# Remodelling a Nanobody Paratope against Cmr5 of *Pyrococcus furiosus*

## The chemical problem

The target was Cmr5, a protein of the type III-B CRISPR system of *Pyrococcus furiosus*. The binder was a nanobody, a single antibody domain that meets its target mainly through three loops, CDR1 to CDR3. Every structure and every outcome described here was computed, from predicted complexes judged at their interface; nothing was measured.

Target sequence: MEIDKGLAKFGDSLINFLYSLALTEFLGKPTGDRVPNASLAIALDLTGLSKNLRRVDKHAKGDYAEALIAKAWLMGLISEREAVEIIKKNLTPEVLDFSKKKEAIGRALAPLLVIISERLTSSQV

Starting nanobody sequence: QVQLQESGGGLVQAGGSLRVSCAASGRSLDGFLSAWFRQAPGKEREFLAAMDFVGLMEYGDSVRGRFTISRDYAKNSVDLQLDGLRPEDTAVYYCAAARRFYFGTSPEDYDYWGQGTQVTVSS

Predicted complex (target, then binder):
Amino acid sequence: MEIDKGLAKFGDSLINFLYSLALTEFLGKPTGDRVPNASLAIALDLTGLSKNLRRVDKHAKGDYAEALIAKAWLMGLISEREAVEIIKKNLTPEVLDFSKKKEAIGRALAPLLVIISERLTSSQV
Amino acid sequence: QVQLQESGGGLVQAGGSLRVSCAASGRSLDGFLSAWFRQAPGKEREFLAAMDFVGLMEYGDSVRGRFTISRDYAKNSVDLQLDGLRPEDTAVYYCAAARRFYFGTSPEDYDYWGQGTQVTVSS
Repeated sequence: MEIDKGLAKFGDSLINFLYSLALTEFLGKPTGDRVPNASLAIALDLTGLSKNLRRVDKHAKGDYAEALIAKAWLMGLISEREAVEIIKKNLTPEVLDFSKKKEAIGRALAPLLVIISERLTSSQV
Repeated sequence: QVQLQESGGGLVQAGGSLRVSCAASGRSLDGFLSAWFRQAPGKEREFLAAMDFVGLMEYGDSVRGRFTISRDYAKNSVDLQLDGLRPEDTAVYYCAAARRFYFGTSPEDYDYWGQGTQVTVSS
């Protein structure tokens, strides 16, 4: 039932920073934005990582994604710079379109979640 | 390599409670999916509960609502609180771990096992 709330809250702060930095570099000017919780849930669904979560609501899916990102970073499995590069590589102008924003951000974050999940399950040094 | 050691088993009256603990050494459980199983005489190992990398928990249907899995980070352990115990809960309780993302309910899904701790529930 319960995800580590501290991990999810730290992950929330972390992903908003990483996304804003990626967005700033993508646009070539200082730009801050928050990642909607729904975008994290969409990202998780796109990767297939949500199959363990069929009994939890959409908000809990977003929290789970935040917790995964935080766990990977705390374990040293991904750096800030690498995460920013992955997100930036997958950004499109649709992240600025109100009607398409949530899905576009989700698509940009999904590759990060894939890499994180692979590293969490394959590296135990 | 991780080594797992269960403790906390014993004899308890029906309706009672016990807490079994699985201490890990060699490595932190942070990178492992952790689970509890039990095996009664003449039966196959039965899935009881699991906890993943970020604390998401799953329970077997027979124990949902009575047993609670938890993590003790200071002791590097995964614990199972056994409440409302019945004679049919008598079994050897086993701790298991794996480096995998998805919950597995079969013993084959886990790579590391403890030696087990006996829980006996008298009527």

Residues in both chains are numbered sequentially from the first one shown.

The site on Cmr5 is mixed in character. Leu7, Tyr64, Ala67 and Leu68 form a greasy surface, with Met75 and Leu120 offering further nonpolar contact. Charged groups lie among them: Asp4, Lys71, Arg54 and Arg55. The stretch from Arg119 to Ser122 also presents backbone groups that can accept or donate hydrogen bonds. A binder must therefore cover nonpolar surface while satisfying charge and polarity close by.

In the starting model, binder Asp30 formed a salt bridge with target Lys71. In CDR2, Phe53 lay on Leu120 and Thr121, Val54 sat among Leu7, Tyr64, Ala67 and Leu68, and Leu56 met Leu53 and Tyr64. In CDR3, Phe101 covered Leu49, Tyr64, Leu68 and Thr121. Each round below compares a variant with the working design, which at first was this starting nanobody.

## Round 1: G31E, S34A

Both mutations fell in CDR1. Gly31 made only slight contact with target Met75 and Leu120, and Ser34 had no steady contact. Versus the working design, the double variant was probably the stronger binder, and both mutations were carried forward. Glu31 now lay against Met75, and binder Arg99 gained a side-chain hydrogen bond to the backbone of Arg119. The longer side chain at 31 may have helped by adding contact, but the pair was not separated.

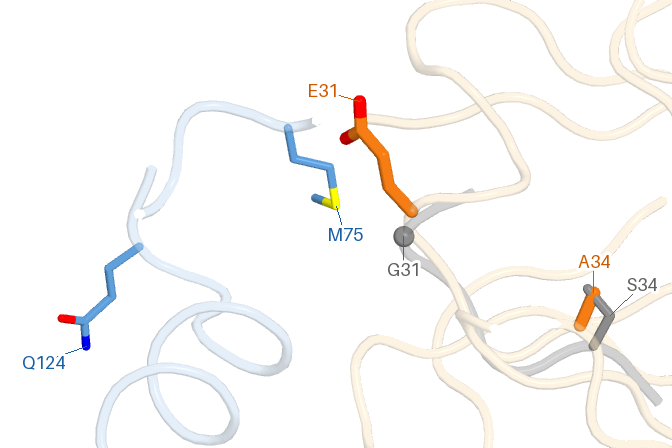
Close-up of G31E and S34A near target Met75 and Gln124, with the old side chains gray, the new ones orange and the target's residues blue. Each close-up shows one of several predicted models, with close polar atoms joined by dashes; the discussion ignores those that don't recur across predictions.

## Round 2: F53L, G55R

In CDR2, Phe53 packed against Leu120 and Thr121, while Gly55 only grazed Glu2 and Ile3. What F53L and G55R did together to binding was, by prediction, weaken it severely, so the working design stood. The model reached no reliable arrangement, leaving no new contacts to interpret. Arginine is far bulkier than glycine and may have been hard to fit, though the pair cannot show which mutation did the harm.

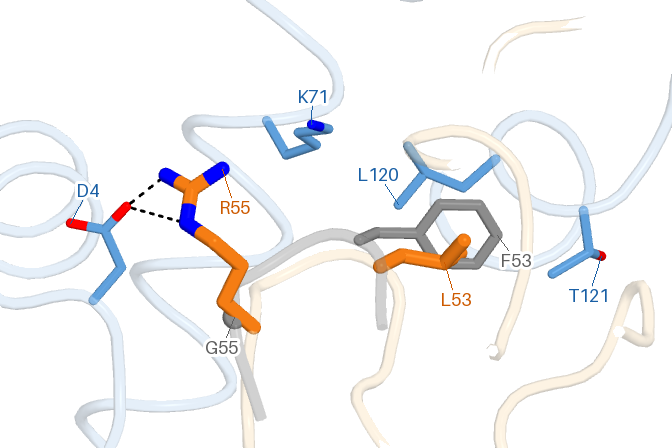
Close-up of F53L and G55R near target Asp4, Lys71, Leu120 and Thr121.

## Round 3: F53E, Y102I

Phe53 again covered Leu120 and Thr121. In CDR3, Tyr102 packed on Lys51, and its side chain hydrogen-bonded to the backbone of Gly48. The double variant showed greatly reduced predicted binding to the target, and neither mutation was kept. Its placement was too uncertain for contacts to be read. Glutamate puts a charge where a nonpolar ring had met Leu120, a plausible cost, but the contribution of Y102I remained unknown.

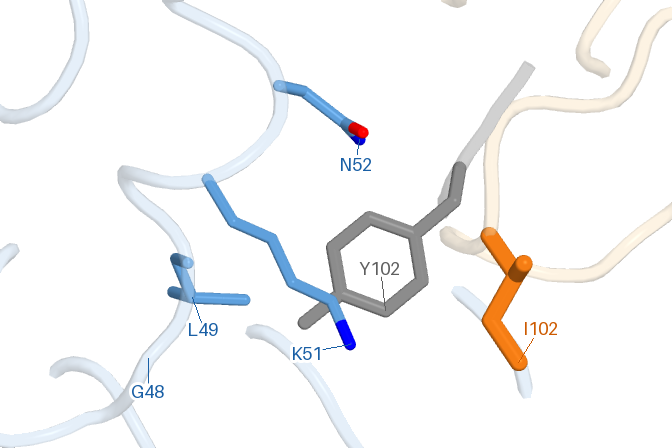
Close-up of Y102I, laid onto the earlier design's pose, near target Gly48, Leu49, Lys51 and Asn52.

## Round 4: L56F, Y102F

Leu56, in CDR2, packed on Ile3 and Tyr64. Tyr102 kept its contact with Lys51 and its hydrogen bond to the Gly48 backbone. Judged against the working design, the double variant's hold on the target was predicted to be far looser, and the design was left unchanged. No trustworthy interface emerged. Phenylalanine is larger than leucine and may have crowded position 56; whether losing the tyrosine hydroxyl mattered could not be told from this pair.

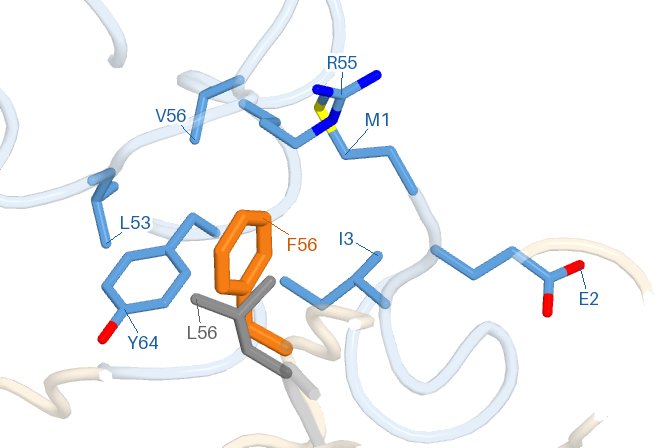
Close-up of L56F near target Met1, Glu2, Ile3, Leu53, Arg55, Val56 and Tyr64.

## Round 5: E31F, F53W

Glu31 lay against Met75, and Phe53 against Leu120 and Thr121. With E31F and F53W applied, binding to the target was presumably reduced, and the mutations were dropped. Phe31 still met Met75, and Trp53 reached Lys71 as well as Leu120 and Thr121. Elsewhere, however, binder Tyr73 lost its hydrogen bond to Asp4, and Arg99 lost the one to the Arg119 backbone. Added aromatic surface perhaps did not repay those polar losses.

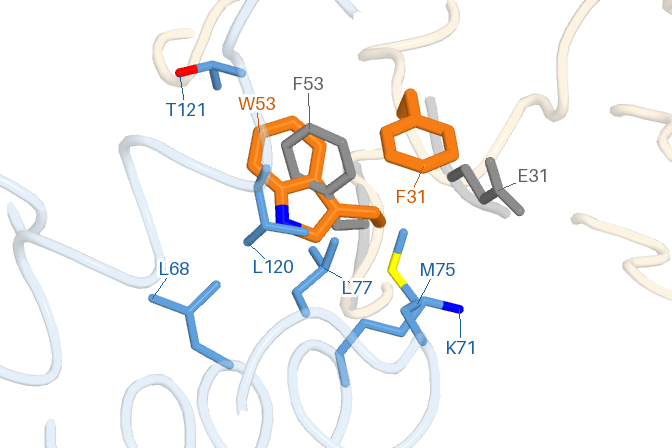
Close-up of F53W and E31F near target Leu68, Lys71, Met75, Leu77, Leu120 and Thr121.

## Round 6: E31S, F53G

The same two positions changed again, with Glu31 on Met75 and Phe53 on Leu120 and Thr121 beforehand. Versus the working design, the E31S, F53G variant was probably a much weaker binder, and it was set aside. The prediction gave no dependable pose. Both replacements are smaller, and glycine has no side chain with which to cover Leu120, so lost contact area is a likely reason. The two effects were not isolated.

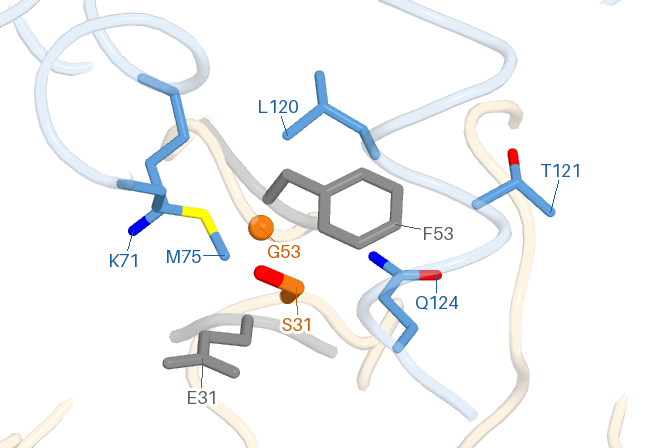
Close-up of F53G and E31S near target Lys71, Met75, Leu120, Thr121 and Gln124.

## Round 7: F53G, R99K

Phe53 made its usual contact with Leu120 and Thr121. Arg99, in CDR3, packed on Thr121 and Ser122, and its side chain hydrogen-bonded to the backbone of Arg119, Leu120 and Ser122. What this pair did to binding was, by prediction, weaken it sharply, and the working design was retained. The new contacts could not be assigned with confidence. Lysine keeps the positive charge but has fewer hydrogen-bonding groups than arginine, which may have added to the cost of removing the side chain at 53.

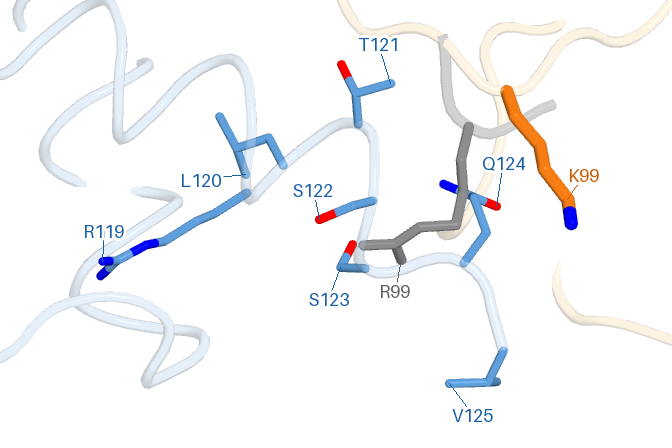
Close-up of R99K near target residues Arg119 to Val125.

## Round 8: V54L, F103Y

Val54 shared a backbone-to-backbone hydrogen bond with Asp4 and packed on Leu7, Tyr64, Ala67 and Leu68. Phe103, in CDR3, made only a glancing contact with Asn52. The double variant showed much reduced predicted binding to the target, and both positions were restored. No firm binding mode was modelled. Leucine is larger than valine, and position 54 was already closely surrounded, so crowding is possible; F103Y cannot be excluded as a contributor.

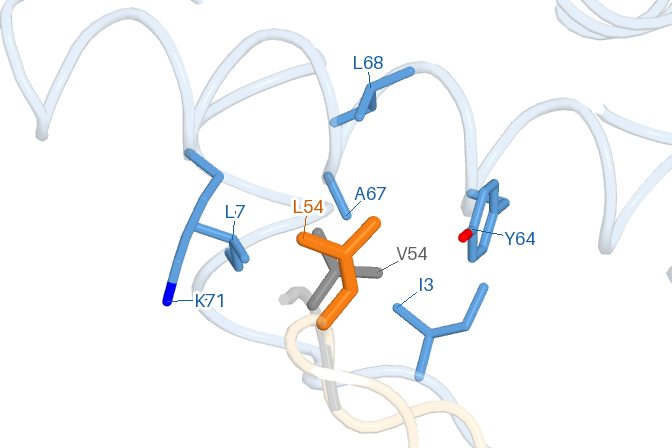
Close-up of V54L near target Ile3, Leu7, Tyr64, Ala67, Leu68 and Lys71.

## Round 9: L56I

Leu56, packed on Ile3 and Tyr64, was the only residue changed. Judged against the working design, the L56I variant's hold on the target was predicted to be looser, and leucine was kept. Ile56 touched the same two residues, although binder Asp52 lost its hydrogen bond to Tyr64. Isoleucine matches leucine in size and polarity but branches differently, so shape may matter here. The contacts alone explain little.

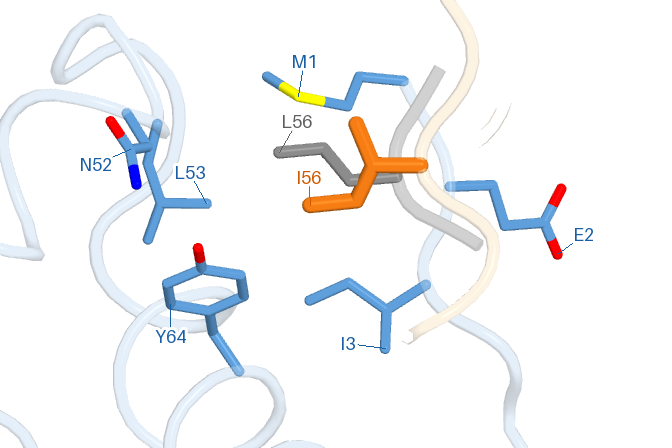
Close-up of L56I near target Met1, Glu2, Ile3, Asn52, Leu53 and Tyr64.

## Round 10: F101L, Y102D

Phe101 packed on Leu49, Leu68, Ser117, Leu120 and Thr121, and its backbone hydrogen-bonded to Asn52. Tyr102 touched Lys51 and the Gly48 backbone. With F101L and Y102D applied, binding to the target was presumably enhanced, and both entered the working design. Several contacts nevertheless disappeared: Leu101 kept only Ser117 and Thr121, Asp102 barely met Asn52, and hydrogen bonds from Asp52 to Tyr64 and from Arg99 to the Ser122 backbone were lost. In exchange, Phe53 packed on Lys71 and formed a backbone hydrogen bond to it, which may have offset the losses.

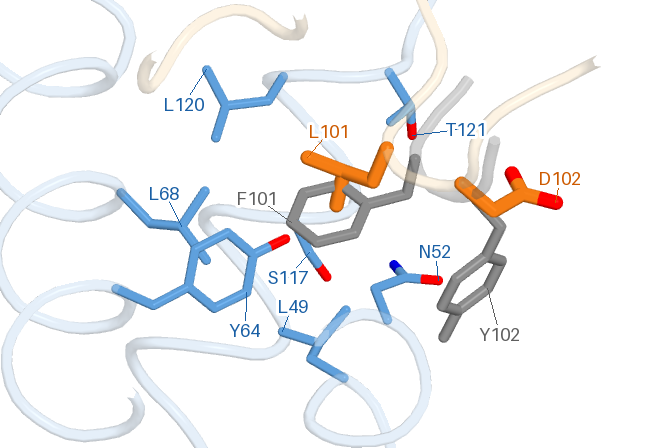
Close-up of F101L and Y102D near target Leu49, Asn52, Tyr64, Leu68, Ser117, Leu120 and Thr121.

## Round 11: L56F, E58D

Leu56 packed on Ile3 and Tyr64, while Glu58 had no steady contact in this model. Versus the working design, the L56F, E58D variant was probably the weaker binder, and the changes were not adopted. Phe56 met Leu53 and Tyr64 but no longer Ile3, and Asp58 also lacked steady contact. Phe53 lost both its packing on Lys71 and its backbone hydrogen bond there. Those losses may account for the result, although the pair leaves the cause unresolved.

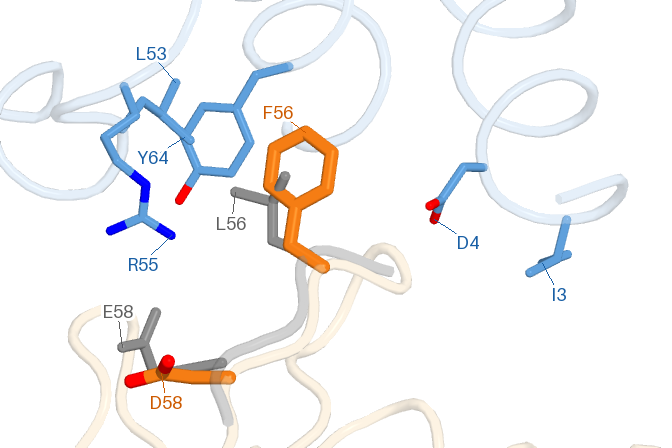
Close-up of L56F and E58D near target Ile3, Asp4, Leu53, Arg55 and Tyr64.

## Round 12: F53L

Here F53L was made alone. Phe53 packed on Lys71 and Leu120, with a backbone hydrogen bond to Lys71. What F53L did to binding was, by prediction, strengthen it greatly, and Leu53 joined the working design. It made the same listed contacts as the phenylalanine, so they do not explain the size of the gain. Leucine is smaller yet still nonpolar, and may simply have fitted better beside the altered CDR3.

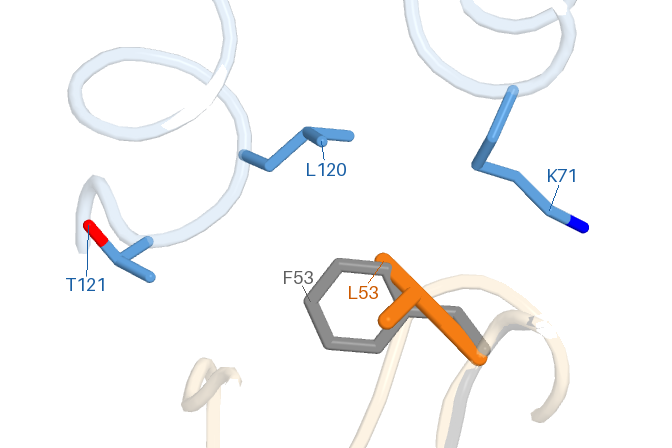
Close-up of F53L near target Lys71, Leu120 and Thr121.

## Round 13: L101Y

Leu101 packed on Ser117, Leu120 and Thr121. The L101Y variant showed greatly reduced predicted binding to the target, and leucine stayed. Tyr101 met Leu49 and Ser117 instead, giving up Leu120 and Thr121. Leu56 gained contact with Leu53, but Met57 lost Met1. The bulkier, more polar tyrosine was probably a poor replacement for leucine's contact with Leu120.

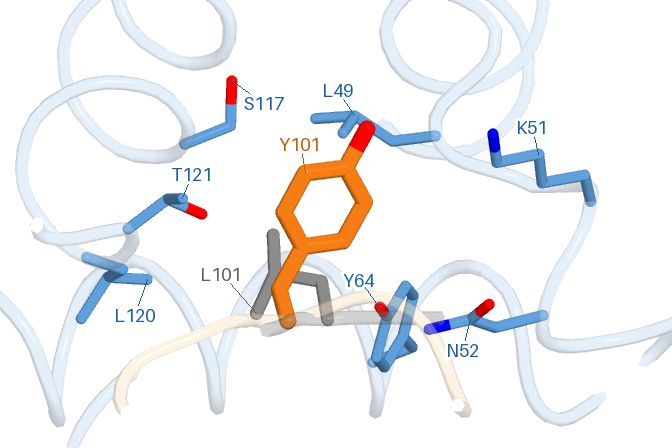
Close-up of L101Y near target Leu49, Lys51, Asn52, Tyr64, Ser117, Leu120 and Thr121.

## Round 14: L53W, R99I

Leu53 packed on Lys71 and Leu120 and made its backbone hydrogen bond to Lys71. Arg99 packed on Thr121 and hydrogen-bonded through its side chain to the backbone of Arg119, Leu120 and Ser122. Judged against the working design, the double variant's hold was predicted to be far looser, and neither mutation was accepted. Trp53 met Met75 and Leu120 but lost Lys71. Ile99 still touched Thr121, but its hydrocarbon side chain cannot form hydrogen bonds, a likely part of the cost. New contacts from Asp52 to Tyr64 and from Val54 to Ile3 did not compensate, and Leu56 lost Ile3.

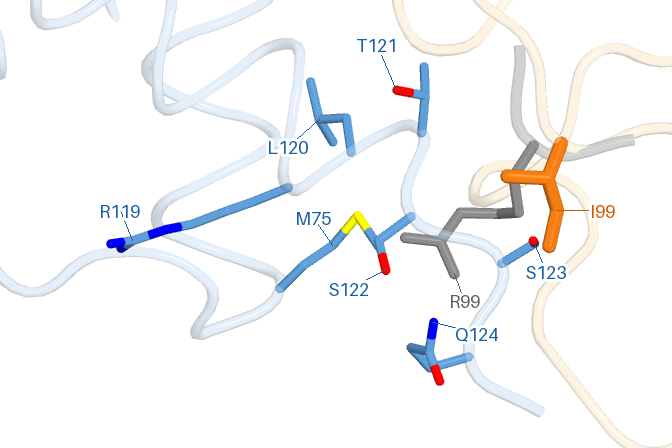
Close-up of R99I near target Met75, Arg119, Leu120, Thr121, Ser122, Ser123 and Gln124.

## Round 15: R100I

Arg100, in CDR3, only brushed Thr121. With R100I applied, binding to the target was presumably reduced, and arginine was retained. Ile100 made the same faint contact, while Val54 lost Leu68 and Met57 lost Met1. The change at position 100 does not itself explain those distant losses.

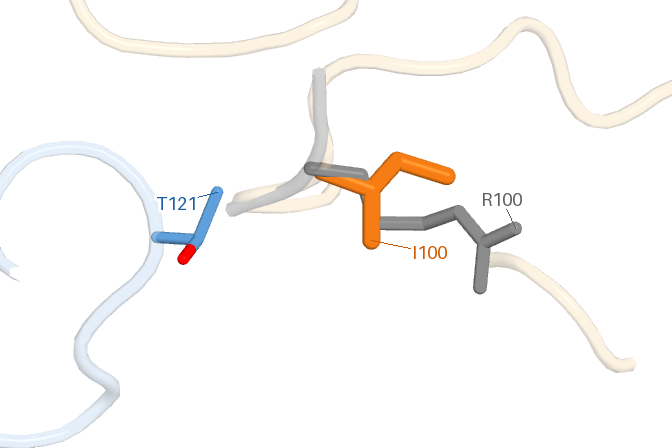
Close-up of R100I near target Thr121.

## The resulting design

The best design overall was the one reached with F53L in round 12. It carried G31E, S34A, F53L, F101L and Y102D, and was predicted to bind far better than the starting nanobody.

Final nanobody sequence: QVQLQESGGGLVQAGGSLRVSCAASGRSLDEFLAAWFRQAPGKEREFLAAMDLVGLMEYGDSVRGRFTISRDYAKNSVDLQLDGLRPEDTAVYYCAAARRLDFGTSPEDYDYWGQGTQVTVSS

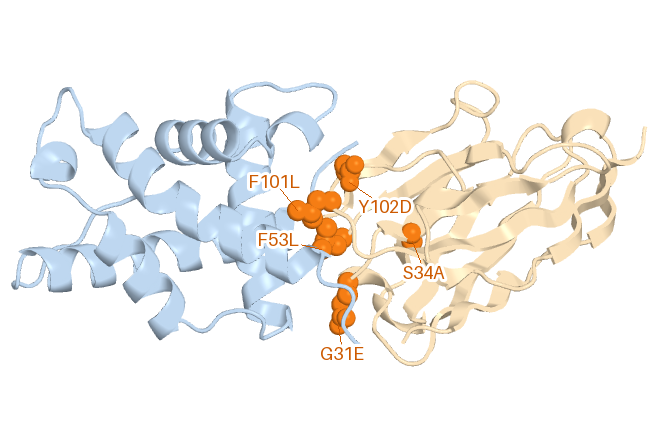
The whole final complex, with the target pale blue, the binder pale orange and the side chains that differ from the start shown as orange spheres.

## What this target wants from a binder

The predictions favor a compact nonpolar core in CDR2, held in place by polar contacts around it. At binder position 53, they favor leucine against Lys71 and Leu120, at least alongside Leu101 and Asp102. Glycine, glutamate and tryptophan all fared worse there, though always in pairs, and leucine itself failed earlier when combined with G55R. At 56, leucine is favored against Ile3 and Tyr64: isoleucine lost ground alone, and phenylalanine did so in two pairs. Valine at 54 suits the pocket around Leu7, Tyr64, Ala67 and Leu68, although its one tested replacement came with F103Y.

In CDR3, the predictions favor arginine at 99, whose side chain can hydrogen-bond to the backbone between Arg119 and Ser122. Lysine and isoleucine both accompanied large losses, each beside a change at 53. Leucine is preferred to tyrosine at 101, and arginine to isoleucine at 100, the latter for reasons the contacts leave unclear. Aspartate at 102 is supported only together with F101L.

In CDR1, Asp30 pairs its negative charge with Lys71 and was never varied. Glutamate at 31 reaches Met75, but its benefit was not separated from that of S34A. The predictions advise against extra bulk at 56, a missing side chain at 53, and any exchange at 99 that gives up arginine's hydrogen bonds.